# A nanobody against a Micrococcales head-to-tail stopper

## The starting design and how it sat

The target was a head-to-tail stopper from Micrococcales, possibly one domain of it; such proteins help close the phage head where it joins the tail. The binder was a nanobody. Every structure and outcome on this page was computed, not measured, so real binding could differ. Numbering runs sequentially along each chain shown, not by an antibody scheme.

Target sequence: MGSMRHRGGETVTLHPLIDGAEDAHGNPIEEWGPDVERKKCAIEPRVHEVDTELGRSAVIYGFNVYDTFDSPVAEKDEMTVRGVRCKVDGEIARWLNPFTGQPKGSVITLKRVDG

Starting nanobody: QVQLVESGGGSVQAGGSLRLSCAASGNLDDVYTVGWFRQAPGKEREGVAALMFPIGSTYYADSVKGRFTVSLDNAKNTVYLQMNSLKPEDTALYYCAAATTFYLDGYLEEELYDYWGQGTQVTVSA

Predicted complex (target, then binder):
């Protein structure tokens, strides 16, 4: 009885960025913590339509991931969705039902890392 | 279990403005989207604008983009449709609708909406 249309949802993988990681010389580096699974997420592909010789084609450049209000995903983290590595694209929206104030979920907008 | 009451309709000359109101009451906890629809005489009802609460996204029919704005006053449980630069072809009965199932697309399609108001008439004279 969820607020989501797709009851089964999909599992996506969170790749937490380790805050403040440095190499031996004190230079900032990207270091990733252990993977965290986020189960039962709704997934909305972000697509471009492009014209080709065979007609219109859809190109997926990212995803919107619908997770719980308390999702642990942070803006510097990355996620893998349907086998595609993505980075968070902008601010994560924690939304309340605007009429009742009840926490309803979060929306994580993602863009493919490989462009 | 959601009640929607539209108001603010009326007659206006082309180029004028009106603001429609949709007052919502009842069990609003599962309302995810509010949409505005219109039906002109002899035509099928069409989606005009929608507000999707999870990300605050707004959606507009091409015929009204840049002229109409949907917004929410949560203190009054009221969704507005601000209509500027009105044209005679905007003449229609305008309906507010609420969707209580979360959808990922199709916000201007009436099939997604479970609850409907009675409509408010907008008449734009040349």

In the starting model, the nanobody's CDR1 lay along the target's 97–104 stretch. Leu28 and Asp29 made backbone hydrogen bonds to the target's Asn97, Asp29 also hydrogen-bonded to Thr100, and Asp30 formed a salt bridge with Lys104. CDR2 covered a nonpolar patch: Phe53 sat against Pro98 and Phe99, Pro54 against Trp95, Ile55 against Val107 and Met52 against Tyr66. From CDR3, Phe102 and Leu104 reached Tyr66, while Tyr103 lay on Arg5. Framework residues Ala24, Leu72, Asn74 and Asn77 bordered the Pro98–Phe99 loop.

## CDR1 and CDR2 along the 97–104 stretch

The first mutant paired Val31 to Thr in CDR1 with Phe53 to Val in CDR2. Introducing both substitutions was predicted to lower binding to the target, so the starting design remained the best design so far. Val31 had rested on the target's Phe99, and Phe53 on Pro98 and Phe99. The mutant's model was too uncertain to show what replaced those contacts. A likely reason is the loss of nonpolar and aromatic surface facing Phe99, though the two effects could not be separated.

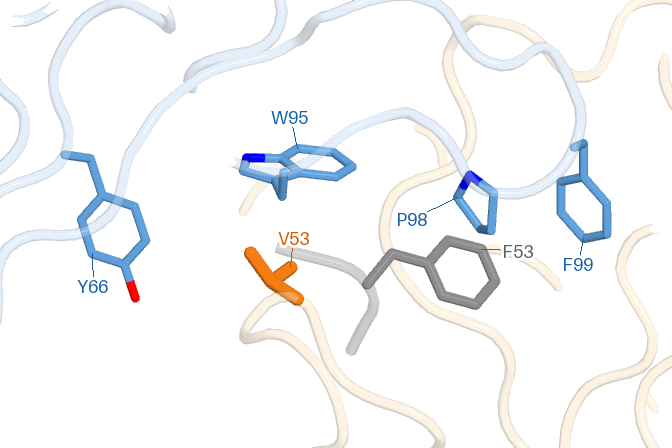
Phe53 to Val, with the old side chain gray, the new one orange and the target's Tyr66, Trp95, Pro98 and Phe99 blue; the variant is laid onto the earlier design's pose. Here and below, any dashes link polar atoms that lie close in one sampled model; a bond that most other predictions lack is treated as absent in the text.

The next mutant carried Asp29 to Asn in CDR1 and Pro54 to Val in CDR2. With both installed, the nanobody was predicted to prove a superior binder, and it became the best design so far. Asn29 kept the backbone hydrogen bond to the target's Asn97 and the hydrogen bond to Thr100, and added a backbone hydrogen bond to Lys104. Val54 kept Trp95 and also met Tyr66, while the unchanged Leu104 gained Ala42 and Ile43. Valine's compact nonpolar side chain probably suited the two aromatic residues, but the pair was not tested apart.

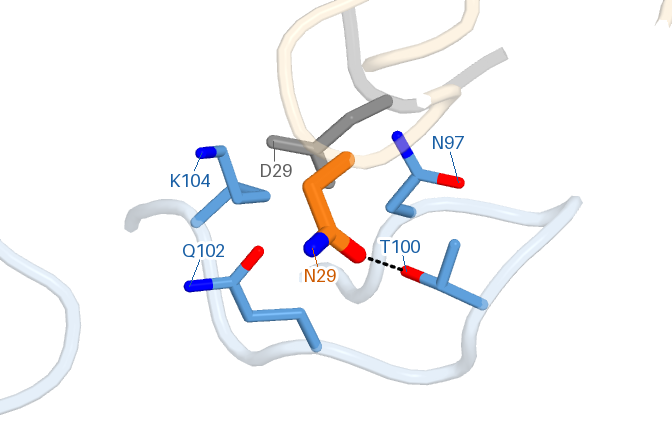
Asp29 to Asn, shown with the target's Asn97, Thr100, Gln102 and Lys104.

Four substitutions then came together: Asn29 to Gln, Asp30 to Trp, Val54 to Gly and, in CDR3, Phe102 to Glu. Introduced into this binder, they were predicted to be a severe setback for binding, and the previous mutant was retained. The model gave no trustworthy view of the new contacts. What stood to be lost was clearer: Asn29's hydrogen bonds, Asp30's salt bridge with the target's Lys104, and the nonpolar cover over Tyr66 and Trp95. Removing a negative charge beside Lys104 and placing one beside Tyr66 may both have hurt.

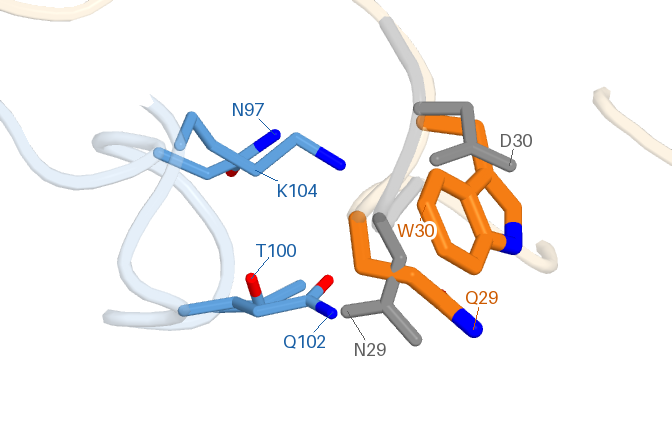
Asn29 to Gln and Asp30 to Trp, laid onto the earlier design's pose, with the target's Asn97, Thr100, Gln102 and Lys104.

## The ground around Tyr66

One mutant held a single substitution, Met52 to Arg in CDR2. Introducing it was predicted to raise binding to the target, and Arg52 was carried forward in the best design so far. Met52 had by then lost any lasting contact with the target, and Arg52 itself only grazed Tyr66. Elsewhere, Ala24 and Val34 settled on Phe99, and Leu104 exchanged Ala42 and Ile43 for Met4. The gain belonged to this substitution, but such slight direct contact does not explain it well. Arginine's long, charged side chain may simply have tolerated this partly exposed spot better.

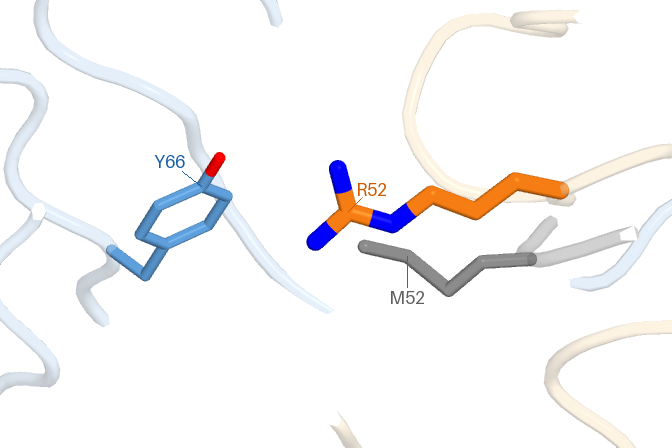
Met52 to Arg, shown with the target's Tyr66.

Tyr32 to Phe in CDR1 and Phe102 to Val in CDR3 were combined next. With these installed, the nanobody was predicted to prove a far inferior binder, and the Arg52 design stayed in place. Tyr32 had lain against the target's Trp95 and Lys104, and Phe102 against Tyr66; the mutant's own contacts could not be read with confidence. One substitution removed a hydroxyl and the other an aromatic ring, and either loss could have mattered.

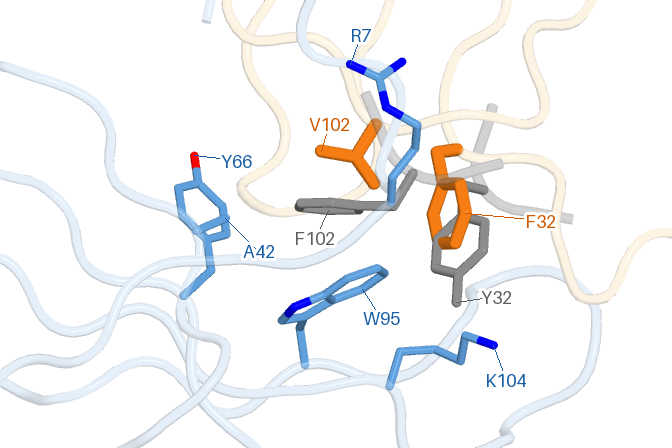
Tyr32 to Phe and Phe102 to Val, shown with the target's Arg7, Ala42, Tyr66, Trp95 and Lys104.

## Substitutions spread across all three loops

Another mutant combined Asn29 to Asp, Phe53 to Leu, Val54 to Met and Tyr103 to Ile. Introduced into this binder, the set was predicted to be a setback for binding, and the best design so far was unchanged. Asp29 kept the hydrogen bonds of Asn29. Leu53 held Pro98 and Phe99 but let go of Trp95; Met54 gained a backbone hydrogen bond to Trp95 but left Tyr66; and Ile103 gave up Arg5 for a glancing touch on His6. Arg52 gained a salt bridge with the target's Glu44, which evidently did not compensate. Lost aromatic surface at positions 53 and 103 is a plausible cause.

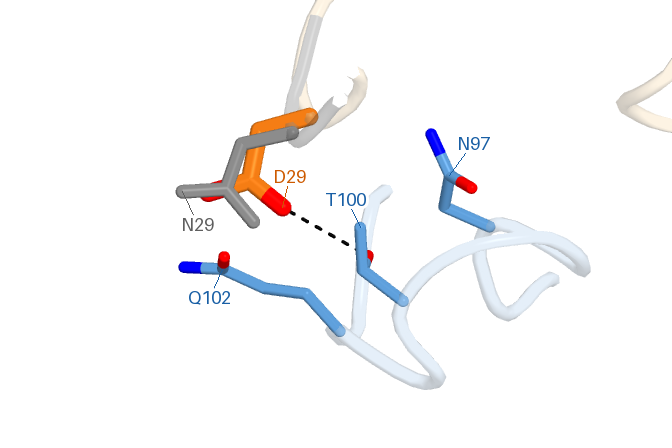
Asn29 to Asp, shown with the target's Asn97, Thr100 and Gln102.

Asp30 to Glu, Phe53 to Leu, Phe102 to Trp and Leu104 to Phe formed the following mutant. Introducing them was predicted to lower binding to the target by a wide margin, so none was kept. Trp102 touched Trp95 as well as Tyr66, and Phe104 reached Ala42, Ile43 and Glu44 while leaving Met4. Yet Glu30 no longer held Lys104, and the nanobody's Glu109 and Glu111 lost their salt bridges with the target's Arg5. The larger aromatics probably did not repay those lost charge pairs.

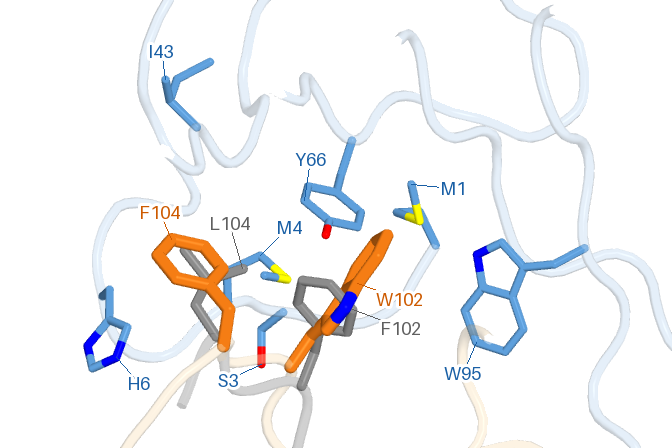
Phe102 to Trp and Leu104 to Phe, shown with the target's Met1, Ser3, Met4, His6, Ile43, Tyr66 and Trp95.

## The tip of CDR3

Here Phe102 to Ile was joined by Tyr103 to Glu. With both installed, the nanobody was predicted to prove a much inferior binder, and the best design so far stood. Ile102 merely grazed Tyr66, where Phe102 had rested firmly. Glu103 brushed Met4, Arg5, His6 and Arg7 without forming a salt bridge, and the one between Glu111 and Arg5 disappeared. Isoleucine, though nonpolar, has no aromatic ring to offer Tyr66, which may be part of the reason.

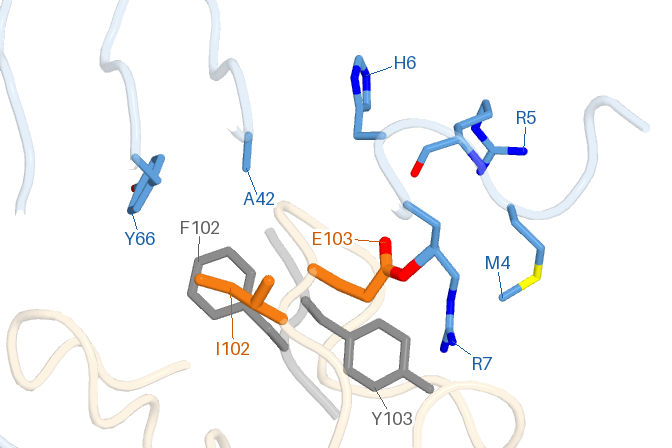
Phe102 to Ile and Tyr103 to Glu, shown with the target's Met4, Arg5, His6, Arg7, Ala42 and Tyr66.

The next mutant had Val31 to Gln, Val34 to Met, Val54 to Leu and Phe102 to Leu. Introduced into this binder, these were predicted to be a large setback for binding, and all four were dropped. Val31 and Val34 had both lain on the target's Phe99, Val54 on Tyr66 and Trp95, and Phe102 on Tyr66. The new arrangement was too uncertain to describe. Polar Gln31 beside Phe99 and the missing ring at position 102 are reasonable suspects, no more.

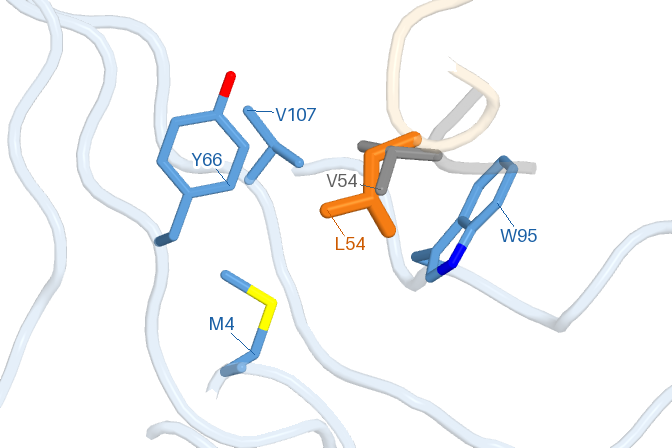
Val54 to Leu, shown with the target's Met4, Tyr66, Trp95 and Val107.

## Val34 and Leu104

Val34 to Ile, in CDR1, was tested alone. Introducing it was predicted to leave binding to the target essentially intact, and the best design so far kept Val34. Ile34 lost its steady contact with Phe99, Leu104 moved from Met4 to Ala42, and Glu109 lost its salt bridge with Arg5. The two side chains are both nonpolar and close in size, which fits the small effect.

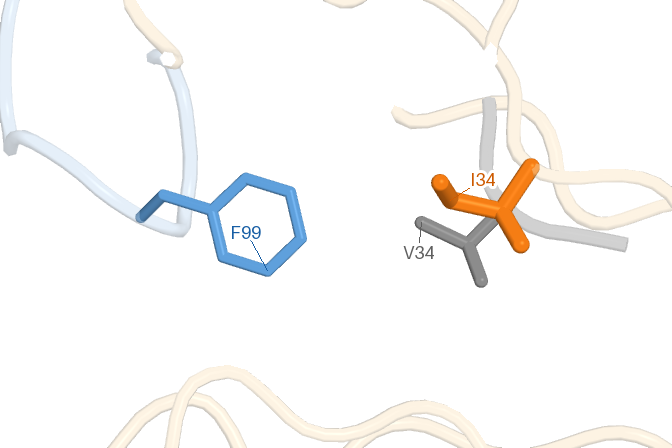
Val34 to Ile, shown with the target's Phe99.

Leu104 to Pro, in CDR3, was also a lone substitution. With it installed, the nanobody was predicted to prove an inferior binder, and Leu104 was retained. Pro104 actually touched more of the target, meeting Ala42, Ile43, Glu44 and Tyr66, though not Met4. However, Ala24 and Val34 came away from Phe99, and Glu111 lost Arg5. Proline's rigidity may have disturbed the loop.

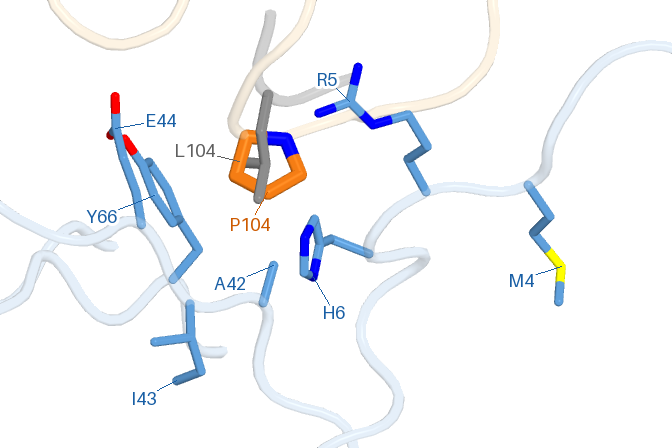
Leu104 to Pro, shown with the target's Met4, Arg5, His6, Ala42, Ile43, Glu44 and Tyr66.

Phe102 to Gln and Leu104 to Met arrived as a pair. Introduced into this binder, they were predicted to be a setback for binding, and neither was adopted. Met104 kept Met4 and Tyr66 and added Ala42, but Gln102 only skimmed His6, Tyr66 and Trp95. Val34 also lost Phe99, and Glu111 lost Arg5. A polar, non-aromatic side chain was probably a poor substitute for Phe102.

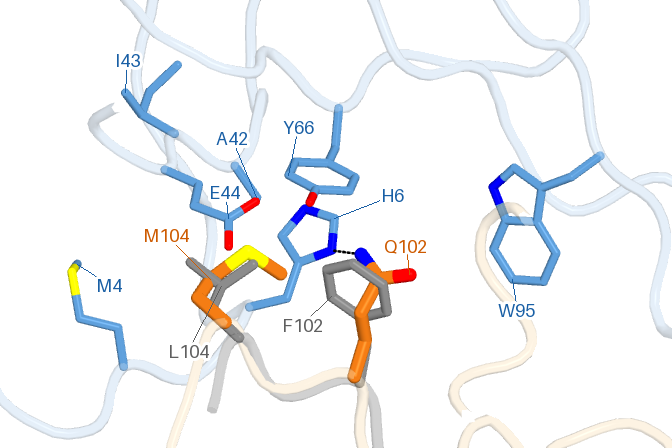
Phe102 to Gln and Leu104 to Met, shown with the target's Met4, His6, Ala42, Ile43, Glu44, Tyr66 and Trp95.

Val54 to Asp was then coupled with Leu104 to Trp. Introducing the two was predicted to lower binding to the target, leaving the best design so far as it was. Asp54 kept Trp95 but lost Tyr66. Trp104 spread over His6, Glu44, Pro45 and Tyr66, yet the contacts of Val34 with Phe99 and Glu111 with Arg5 vanished. A charged side chain at position 54 probably fitted the aromatic surface poorly.

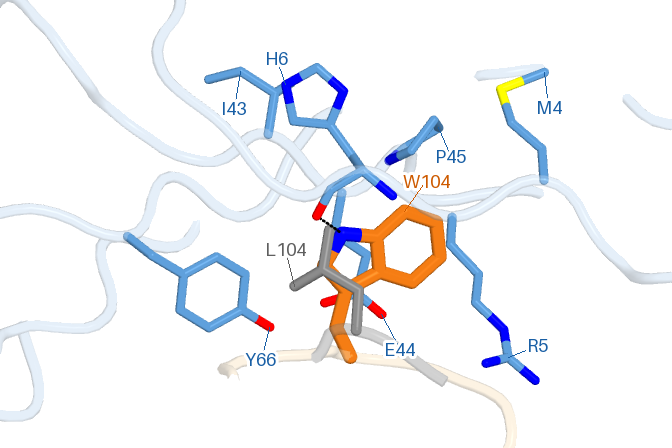
Leu104 to Trp, shown with the target's Met4, Arg5, His6, Ile43, Glu44, Pro45 and Tyr66.

## The charged rim: Lys104, Glu44 and Arg5

This mutant united Asn29 to Asp, Ile55 to Leu, Ser57 to Arg and, in CDR3, Leu112 to Asn. With all four installed, the nanobody was predicted to prove a superior binder, and it became the best design so far. Asp29 kept its hydrogen bonds and added a salt bridge with Lys104. Arg57 formed one with Glu44, where Ser57 had touched nothing steadily. Leu55 stayed on Val107, and Asn112 gave up only a faint touch on Arg5. Tyr32 gained Met4 and Arg5, including a side-chain hydrogen bond to Arg5's backbone. The new opposite-charge pairs are the likeliest help, though the four were never separated.

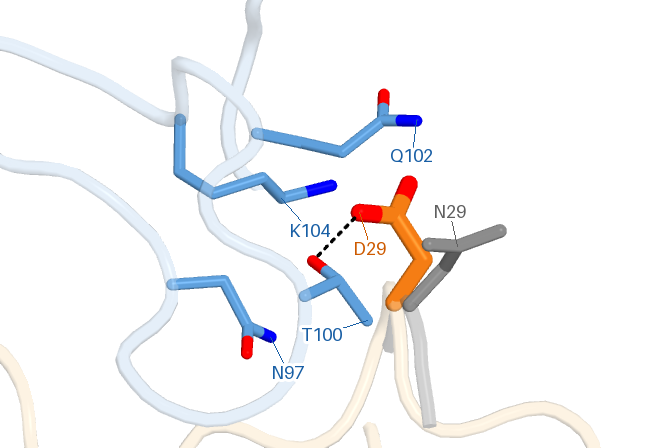
Asn29 to Asp, shown with the target's Asn97, Thr100, Gln102 and Lys104.

Asp29 to Gln, Tyr32 to Gln, the nanobody's own Thr100 to Gln, and Phe102 to Glu made up another mutant. Introduced into this binder, they were predicted to be a severe setback for binding, and the best design so far was kept. Gln29 retained backbone hydrogen bonds to Asn97 and Lys104 but lost the salt bridge and the hydrogen bond to the target's Thr100. Gln32 and Glu102 were left with faint touches, the latter only on Tyr66, and Gln100 had no steady contact. New hydrogen bonds from Arg57 to Tyr66 and Tyr103 to Arg5 did not make up for this. Loss of charge pairing and of two aromatic rings offers a fair explanation.

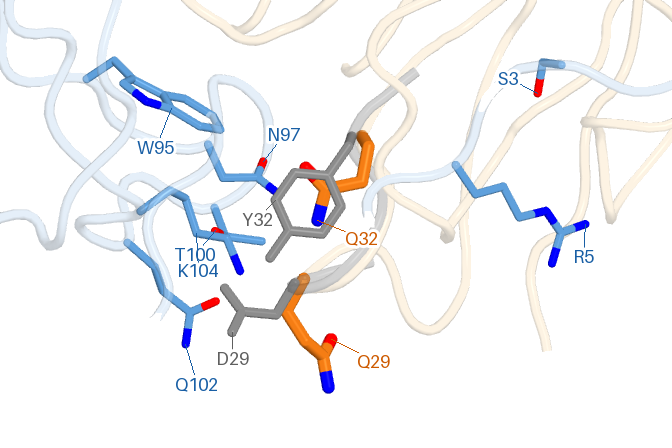
Asp29 to Gln and Tyr32 to Gln, shown with the target's Ser3, Arg5, Trp95, Asn97, Thr100, Gln102 and Lys104.

The overall best was therefore the mutant that brought in Arg57, predicted to bind far better than the starting design, although its modelled interface was only moderately certain. It differed from the start by Met52 to Arg, Pro54 to Val, Ile55 to Leu, Ser57 to Arg and Leu112 to Asn; position 29 had returned to Asp.

Final nanobody: QVQLVESGGGSVQAGGSLRLSCAASGNLDDVYTVGWFRQAPGKEREGVAALRFVLGRTYYADSVKGRFTVSLDNAKNTVYLQMNSLKPEDTALYYCAAATTFYLDGYLEEENYDYWGQGTQVTVSA

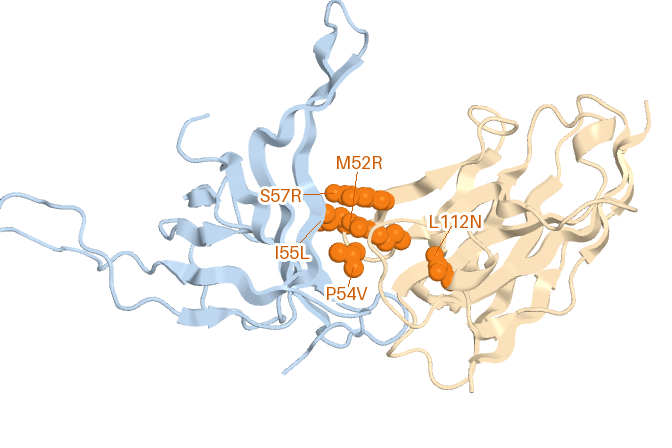
The whole final complex, with the target pale blue, the nanobody pale orange and the side chains that differ from the start as orange spheres.

## What this target wants from a binder

The predictions favored an aromatic and nonpolar core ringed by matched charges. At nanobody position 102, Phe was the choice to keep against the target's Tyr66: Glu, Val, Trp, Ile, Leu and Gln all appeared in weaker mutants, though always with companions. Phe53 suited Pro98 and Phe99 better than Val or Leu seemed to, with the same caution. Val54 was favored over Tyr66 and Trp95, while Gly, Met, Leu and Asp each came in losing sets. Leu104 was best left alone; only Pro was shown to hurt by itself.

Around that core, Asp30 was worth keeping opposite Lys104, since even Glu lost the contact. Position 29 accepted Asn or Asp, with no clear winner between them, whereas Gln appeared only in much weaker mutants. Tyr32 was better kept than changed to Phe or Gln, and Val31 than changed to Thr or Gln, though none of these was tested alone. Arg52 had the clearest support, having been tested alone, and Arg57 looked useful opposite Glu44. Val34 could become Ile at little predicted cost. The main things to avoid were polar or charged side chains against the aromatic patch, loss of the ring at position 102, and trading charge pairs for bulk: extra local contact repeatedly failed to bring better predicted binding.